Biochemist: The target is a DUF7693 domain-containing protein from Pseudomonas: MPTLLSREVYQQLRDAAMGVRTLQLVQQHQLDGQRWVDIDGWQLLLDFEGDRLHHCEHCRHPDGREGSLDTWQRYGTNPVSLLSTWEMAQIEQLLRQKPTGACVTQPA

The starting binder is a nanobody: QVQLVESGGGSVQAGGSLRLSCAASGRTSSLEFMAWFRQAPGKERENVAVIYIDDGSLYYAESVKGRFTISRDNAKNTVYLQMNSLKPEDTAVYYCAALSKDSRRGYYGGGIDYWGQGTQVTVSS

Backbone model:
């Protein structure tokens, strides 16, 4: 199986931060700071220090390809390290909670 | 220290077109992206379109896909927003924005670094 590249996972995260893909909290694992997240069918295990996004532990593409912290650190850079501080802040805000939906609204 | 100046706003009937320009000046060499945001009366400011400087990637809000096109002049620090098939719902103040490549991890923040003063777009039915 081809491994998911760090830049592929970064692109998915960037798309979510930009609001063109839907990011949802699937499940909070009760280990400190880890959260299972879905972005348009991609499943990501994200690791937080407090409320700050720190790194991506694991990602599974809908086609079955996977990437993990070990793979990315041996051959490249963690996908979260490729995000700007603004992009990280958007993801953190989406996961903290949304007081109202920010998606485009169809007028009547 | 980047300054952004928008131009090209105005009034147009529904179905019409407008082209906005944003001229960037100052220390523009370290920008990550330039973007357009808008704020309609009574609503929160929303992202409309983004262009990433290094790889040219384009992003659009769903409400404007197929009608708006963001572009950048390679020889100048100017981005454009071509707005076609305008609707009354597009009425808003449009803001040019830019994000620096600054990635100070651990720093509390994450907002947009630079904003223009805004240009009004009004679409009448």
């Amino acid at each position: 199986m081809p491994t998911l590249l760090s830049r592929e996972v970064y692109q998915q995260l960037r798309d979510a931060a930009m609001g063109v893909r839907t990011l949802q909290l699937v499940q909070q694992h009760q280990l400190d700071g880890q959260r299972w997240v879905d972005i348009d069918g991609w499943q990501l295990l994200l690791d937080f220090e407090g409320d700050r996004l720190h790194h991506c532990e694991h990602c599974r593409h809908p086609d079955g390809r996977e990437g993990s912290l070990d793979t990315w650190q041996r051959y490249g850079t963690n996908p979260v390290s490729l995000l700007s501080t603004w992009e990280m802040a958007q993801i953190e805000q989406l996961l903290r909670q949304k007081p109202t939906g920010a998606c485009v609204t169809q007028p009547a | 220290q980047v300054q952004l100046v928008e131009s090209g706003g105005g009034s147009v009937q529904a179905g019409g077109s407008l082209r906005l320009s944003c001229a960037a000046s100052g220390r523009t060499s370290s920008l990550e992206f330039m973007a357009w945001f808008r704020q309609a009366p009574g609503k929160e400011r929303e992202n409309v379109a983004v262009i990433y400087i290094d790889d040219g990637s384009l992003y659009y809000a769903e409400s404007v896909k197929g009608r708006f096109t963001i572009s950048r002049d390679n020889a100048k620090n100017t981005v454009y927003l071509q707005m076609n098939s305008l609707k009354p719902e597009d009425t808003a103040v449009y803001y040019c924005a830019a994000l620096s490549k600054d990635s100070r991890r651990g720093y509390y923040g994450g907002g947009i670094d630079y904003w223009g003063q805004g240009t009004q777009v009004t679409v009448s039915s």

How does it sit on the target?

Structural biologist: The predictions give it no settled position, so none of its residues has contacts we can trust. Every structure and binding effect we discuss is computed, not measured. Numbering runs sequentially along each chain, without an antibody scheme, and each variant is compared with the parent, the best design so far.

Biochemist: Take Y52L and Y59S in the binder's CDR2, with D102Y in CDR3. Is predicted binding better, or not?

Structural biologist: It's worse. Two aromatic rings leave CDR2 and one arrives in CDR3, but the binder still has no reliable placement, so contacts can't explain the drop.

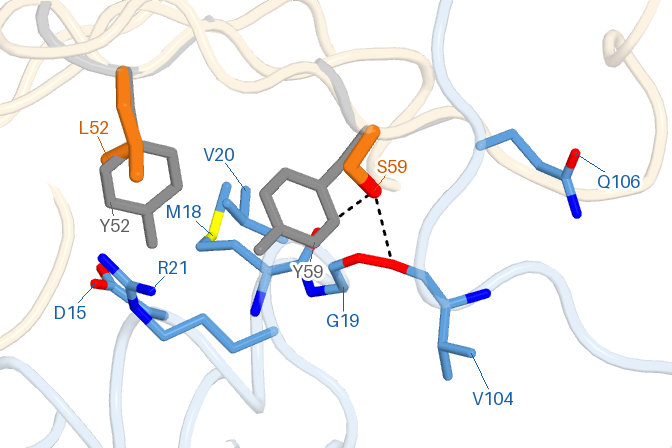
Y59S and Y52L near target D15, M18 and V20, with the parent laid onto the variant's pose; old side chains are gray, new ones orange and target residues blue. Throughout, dashed lines are the polar contacts of just the one model drawn; only those that persist from model to model count as bonds in the text.

Biochemist: Does the variant with D55T in CDR2 and L99I in CDR3 outperform the parent at binding?

Structural biologist: No, it's predicted to underperform. It gives up a negative charge and gains two beta-branched side chains, without finding a dependable pose.

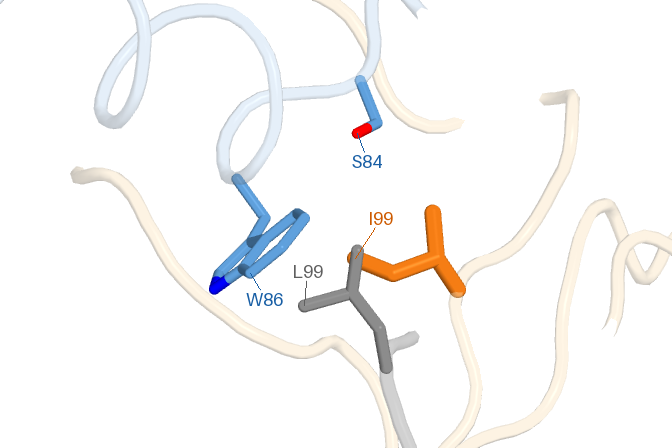
L99I with target S84 and W86.

Biochemist: If a variant had F33L in CDR1, plus D102A and S103Y in CDR3, would it lose grip on the target?

Structural biologist: Yes, its modelled grip would loosen. Its position stays uncertain, so I can't say whether shrinking F33 or altering CDR3 is responsible.

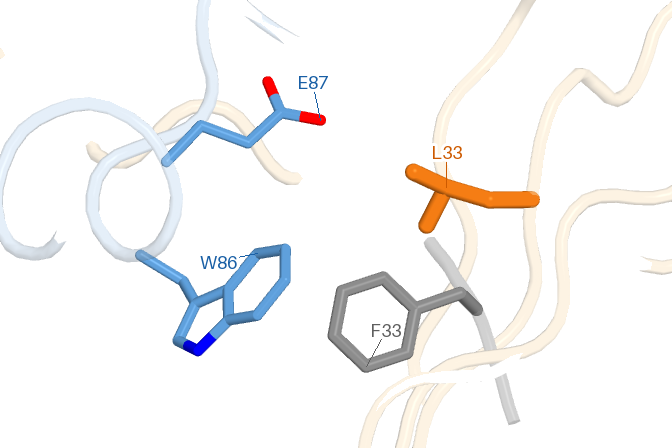
F33L with target W86 and E87.

Biochemist: If we make Y107N, G110A and I112V, all in CDR3, do we lose affinity?

Structural biologist: Yes, predicted affinity falls. Two side chains shrink and a flexible glycine goes, but there is no trustworthy interface to judge them against.

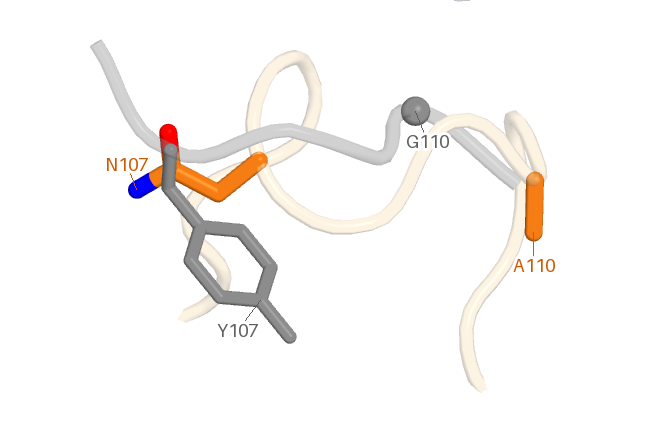
G110A and Y107N, with the parent laid onto the variant's pose and no target residue close enough to draw.

Biochemist: Tell me whether V50L and Y59D in CDR2, with R105M in CDR3, affect binding.

Structural biologist: They seem to: computed binding weakens, and the pose remains unresolved. Both variants replacing Y59 have fallen behind, though each carries other swaps.

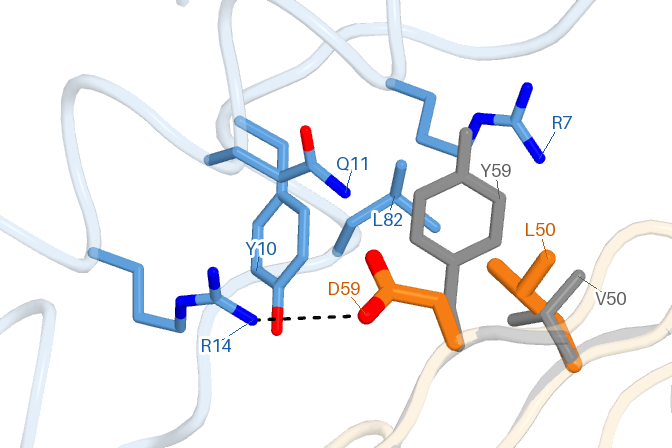
Y59D and V50L near target Y10, Q11 and R14, with the parent laid onto the variant's pose.

Biochemist: Is binding better after S103Q, Y107W and Y108S in CDR3?

Structural biologist: No, it's predicted to be worse. Enlarging one ring and removing its neighbor leaves the docking just as uncertain.

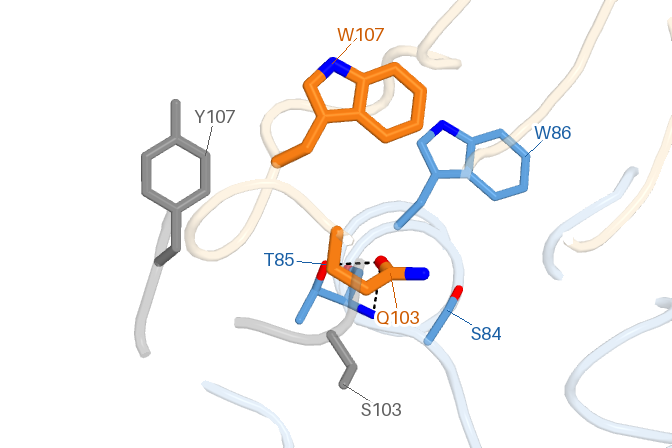
Y107W and S103Q near target S84, T85 and W86, with the parent laid onto the variant's pose.

Biochemist: Does the CDR3 variant G106Y, Y107L and I112R outperform the parent?

Structural biologist: It underperforms in the predictions. The tyrosine moves back one place and a hydrophobic side chain becomes charged, but no clear binding mode emerges. The starting design is still the parent.

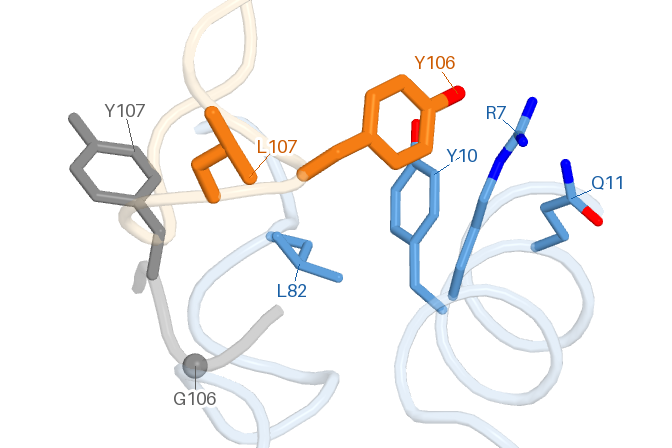
G106Y and Y107L near target R7, Y10, Q11 and L82, with the parent laid onto the variant's pose.

Biochemist: With E32Y in CDR1 and G111E in CDR3, would the binder lose grip?

Structural biologist: No, its predicted grip would tighten greatly, and it now takes a definite pose. Y32 hydrogen-bonds to target Y10 and E87 and rests against S84 and E87, while E111 only grazes target W86. The old glutamate may have been repelled by E87, whereas tyrosine offers a hydrogen-bond donor and a flat packing surface. That points to E32Y, though neither swap is tested alone. Both go into the new parent.

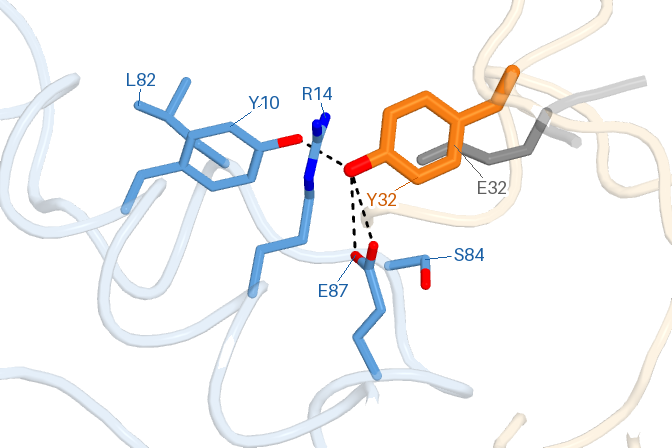
E32Y with target Y10, R14, S84 and E87.

Biochemist: If we make F33H and G106N, do we lose affinity?

Structural biologist: In the parent, F33 lies against target W86 and G106 just brushes T85. With the swaps, predicted affinity falls sharply and the pose is no longer dependable. Histidine is smaller and more polar than phenylalanine, so it may cover the tryptophan poorly. Losing glycine could also strain CDR3.

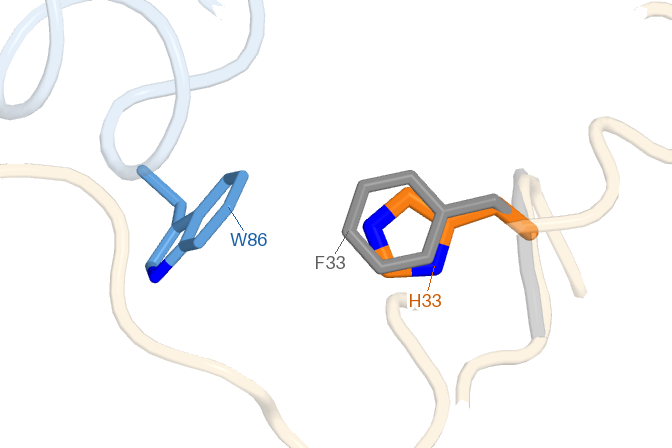
F33H beside target W86, with the variant laid onto the parent's pose.

Biochemist: Tell me whether F33P, R104K and I112F affect binding.

Structural biologist: F33 and I112 both press against target W86, and R104 skims the target from S81 to T85. The swaps do seem to matter: modelled binding weakens greatly, and the placement becomes uncertain. Two of the tryptophan's partners change at once. Proline probably covers too little of it and phenylalanine may crowd it, but I can't separate those effects from the lysine's.

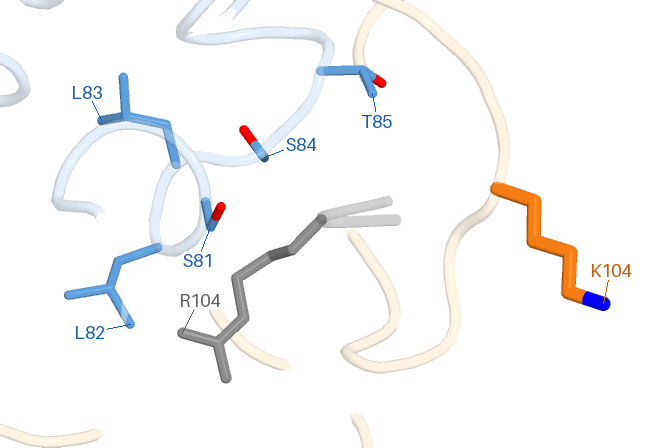
R104K beside target residues S81 to T85, with the variant laid onto the parent's pose.

Biochemist: Is binding better after I53L in CDR2, with L99M and Y107D in CDR3?

Structural biologist: I53 has no lasting contact, L99 barely reaches target S84 and W86, and Y107 grazes the target's R52. Predicted binding is better, yes. M99 now packs against S84 and W86, while L53 and D107 make no consistent contact. Methionine's longer, flexible chain plausibly closes a gap, although the credit belongs to the set. All three swaps carry forward.

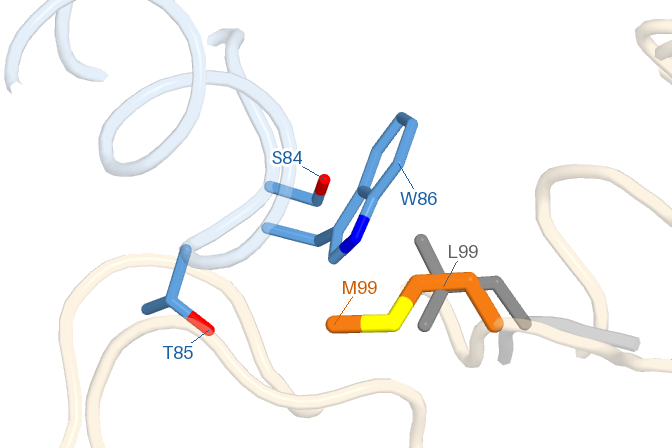
L99M with target S84, T85 and W86.

Biochemist: Does the S57R, Y59H and G110A variant outperform that parent?

Structural biologist: S57, in CDR2, hydrogen-bonds to target R14. Y59 hydrogen-bonds to Q11, R14 and D15 on the same helix and packs against D15, M18 and V20. G110 lightly touches target R52, T85, W86 and A89. The variant is predicted to underperform badly, with no reliable pose. Histidine probably can't span all of tyrosine's partners, and an arginine at 57 could be repelled by R14.

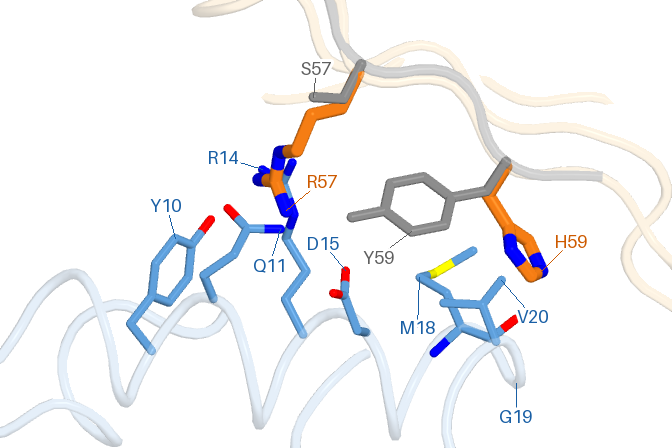
Y59H and S57R near target Q11, R14, D15 and M18, with the variant laid onto the parent's pose.

Biochemist: Would a variant with Y52G, R104K and G110F lose grip?

Structural biologist: Binder Y52 lies against target R14, M18 and E87 and hydrogen-bonds to E87. R104 now hydrogen-bonds to the backbone of target L82 and packs along L82 to S84, and G110 sits close to T85 and W86. Yes, the modelled grip would loosen greatly, and the defined pose goes. Removing a ring that bridges two target helices probably leaves a hole, while a ring at 110 may not fit. The lysine could also cost the backbone bond.

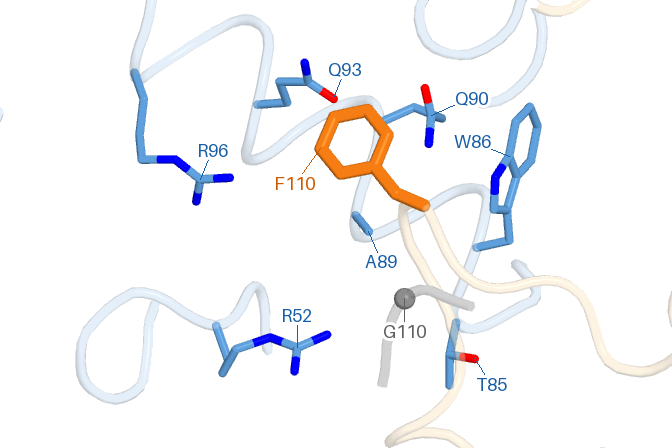
G110F near target R52, T85, W86 and A89, with the variant laid onto the parent's pose.

Biochemist: If we make Y52F and I112G, do we lose affinity?

Structural biologist: Y52 gives its hydrogen bond to target E87, and I112 leans on W86. Yes, predicted affinity falls steeply, and the binder has no settled position. Phenylalanine keeps the ring but lacks the hydroxyl for E87, and glycine leaves no side chain for W86. Either loss could be enough.

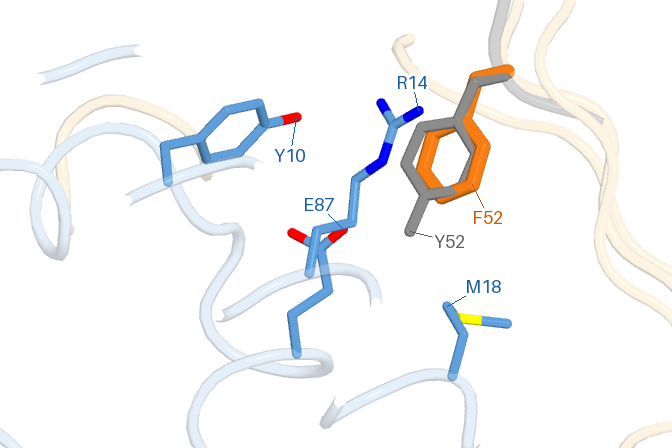
Y52F near target Y10, R14, M18 and E87, with the variant laid onto the parent's pose.

Biochemist: Tell me whether S57G, with S100D and G109H in CDR3, affects binding.

Structural biologist: S57 has its hydrogen bond to target R14, S100 has no regular partner, and G109 barely meets target R52. The swaps seem to have an effect: predicted binding improves. H109 packs against target R52, T85, M88 and E92 and hydrogen-bonds to E92. G57 only brushes R14, D100 makes no steady contact, and binder Y52 stops packing on M18. The histidine's added surface likely outweighs those losses, though it isn't tested alone. This variant becomes the parent.

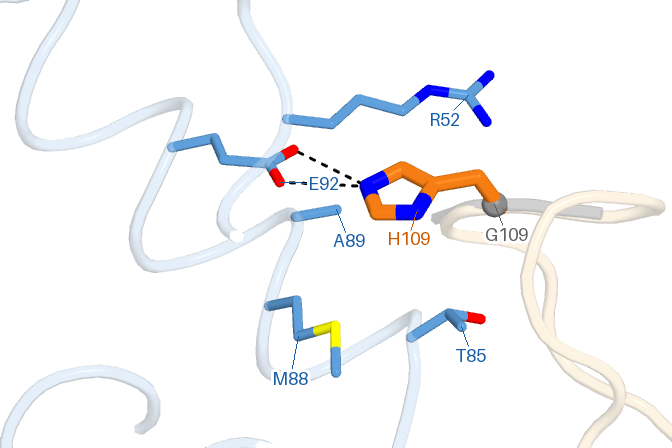
G109H with target R52, T85, M88 and E92.

Biochemist: Is binding better after Y32N, Y52N and Y108N?

Structural biologist: Y32 and Y52 both pack on target E87 and hydrogen-bond to it, Y32 also bonds to Y10, and Y108 only skims T85. Predicted binding is far worse, and the binder docks differently. N32 and N108 have no consistent contacts, and N52 just grazes target L82 and S84. Asparagine can form hydrogen bonds, but it probably lacks the reach and flat surface needed around E87.

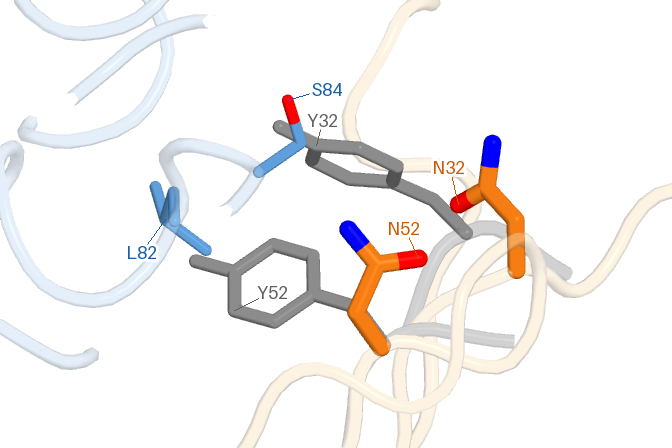
Y32N and Y52N near target L82 and S84, with the parent laid onto the variant's pose.

Biochemist: Does the Y32R, H109G and E111G variant outperform the parent?

Structural biologist: Y32 links target Y10 and E87, H109 covers the patch around M88 and E92, and E111 barely touches T85 and W86. No, the variant is predicted to underperform by a wide margin. R32 forms a salt bridge with E87, bonds to the L82 backbone and packs on S84, but the Y10 bond is gone. G109 only brushes T85, and G111 touches as lightly as E111 did. Binder Y52 regains target M18, while G110 loses its backbone hydrogen bond to T85. The salt bridge apparently can't make up for the combined losses.

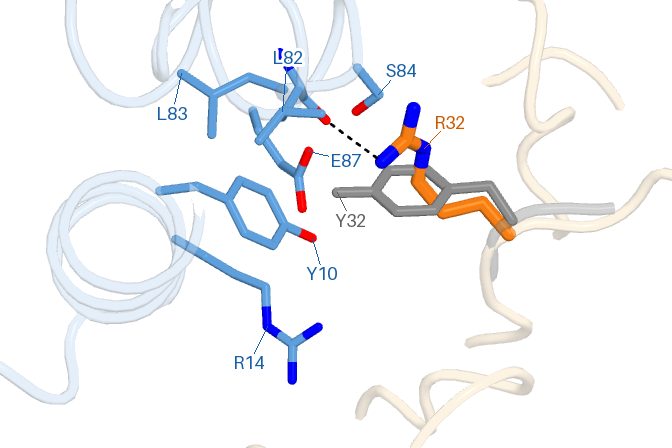
Y32R with target Y10, L82, S84 and E87.

Biochemist: Which design is best overall?

Structural biologist: The one carrying E32Y, I53L, S57G, L99M, S100D, Y107D, G109H and G111E. It is predicted to bind far better than the start, with a well-defined interface.

Its sequence is: QVQLVESGGGSVQAGGSLRLSCAASGRTSSLYFMAWFRQAPGKERENVAVIYLDDGGLYYAESVKGRFTISRDNAKNTVYLQMNSLKPEDTAVYYCAAMDKDSRRGDYHGEIDYWGQGTQVTVSS

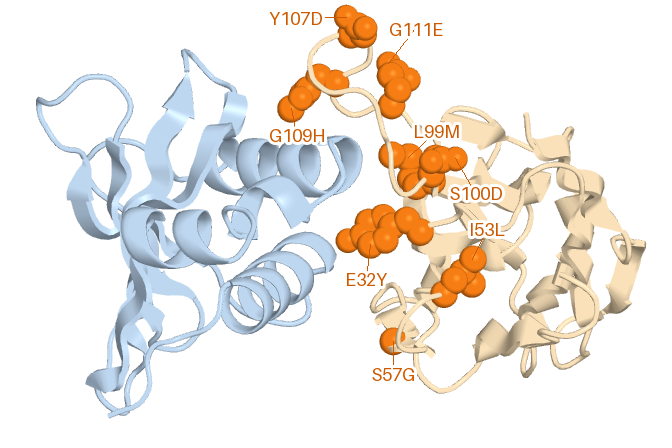
The final complex, with the target pale blue, the binder pale orange and side chains that differ from the start as orange spheres.

Biochemist: So what does this target want from a binder?

Structural biologist: The predictions favor tyrosines at binder positions 32 and 52, both packing on target E87 and hydrogen-bonding to it. They favor hydrophobic cover for target W86 from F33, I112 and framework F37, with framework N47 also against it.

Along the target helix carrying R14, binder Y59 supplies hydrogen bonds and packing, D55 makes a salt bridge with R14, and V50 rests on M18. In CDR3, histidine at 109 reaches target M88 and E92, and glycine at 110 bonds through its backbone to T85. Methionine at 99 came with a predicted gain, though it isn't among the final design's main contacts.

The predictions disfavor variants that replace those three tyrosines, change the side chains around W86 at 33 or 112, or add bulk at 110. Every swap came with others, so these preferences for individual positions remain inferences.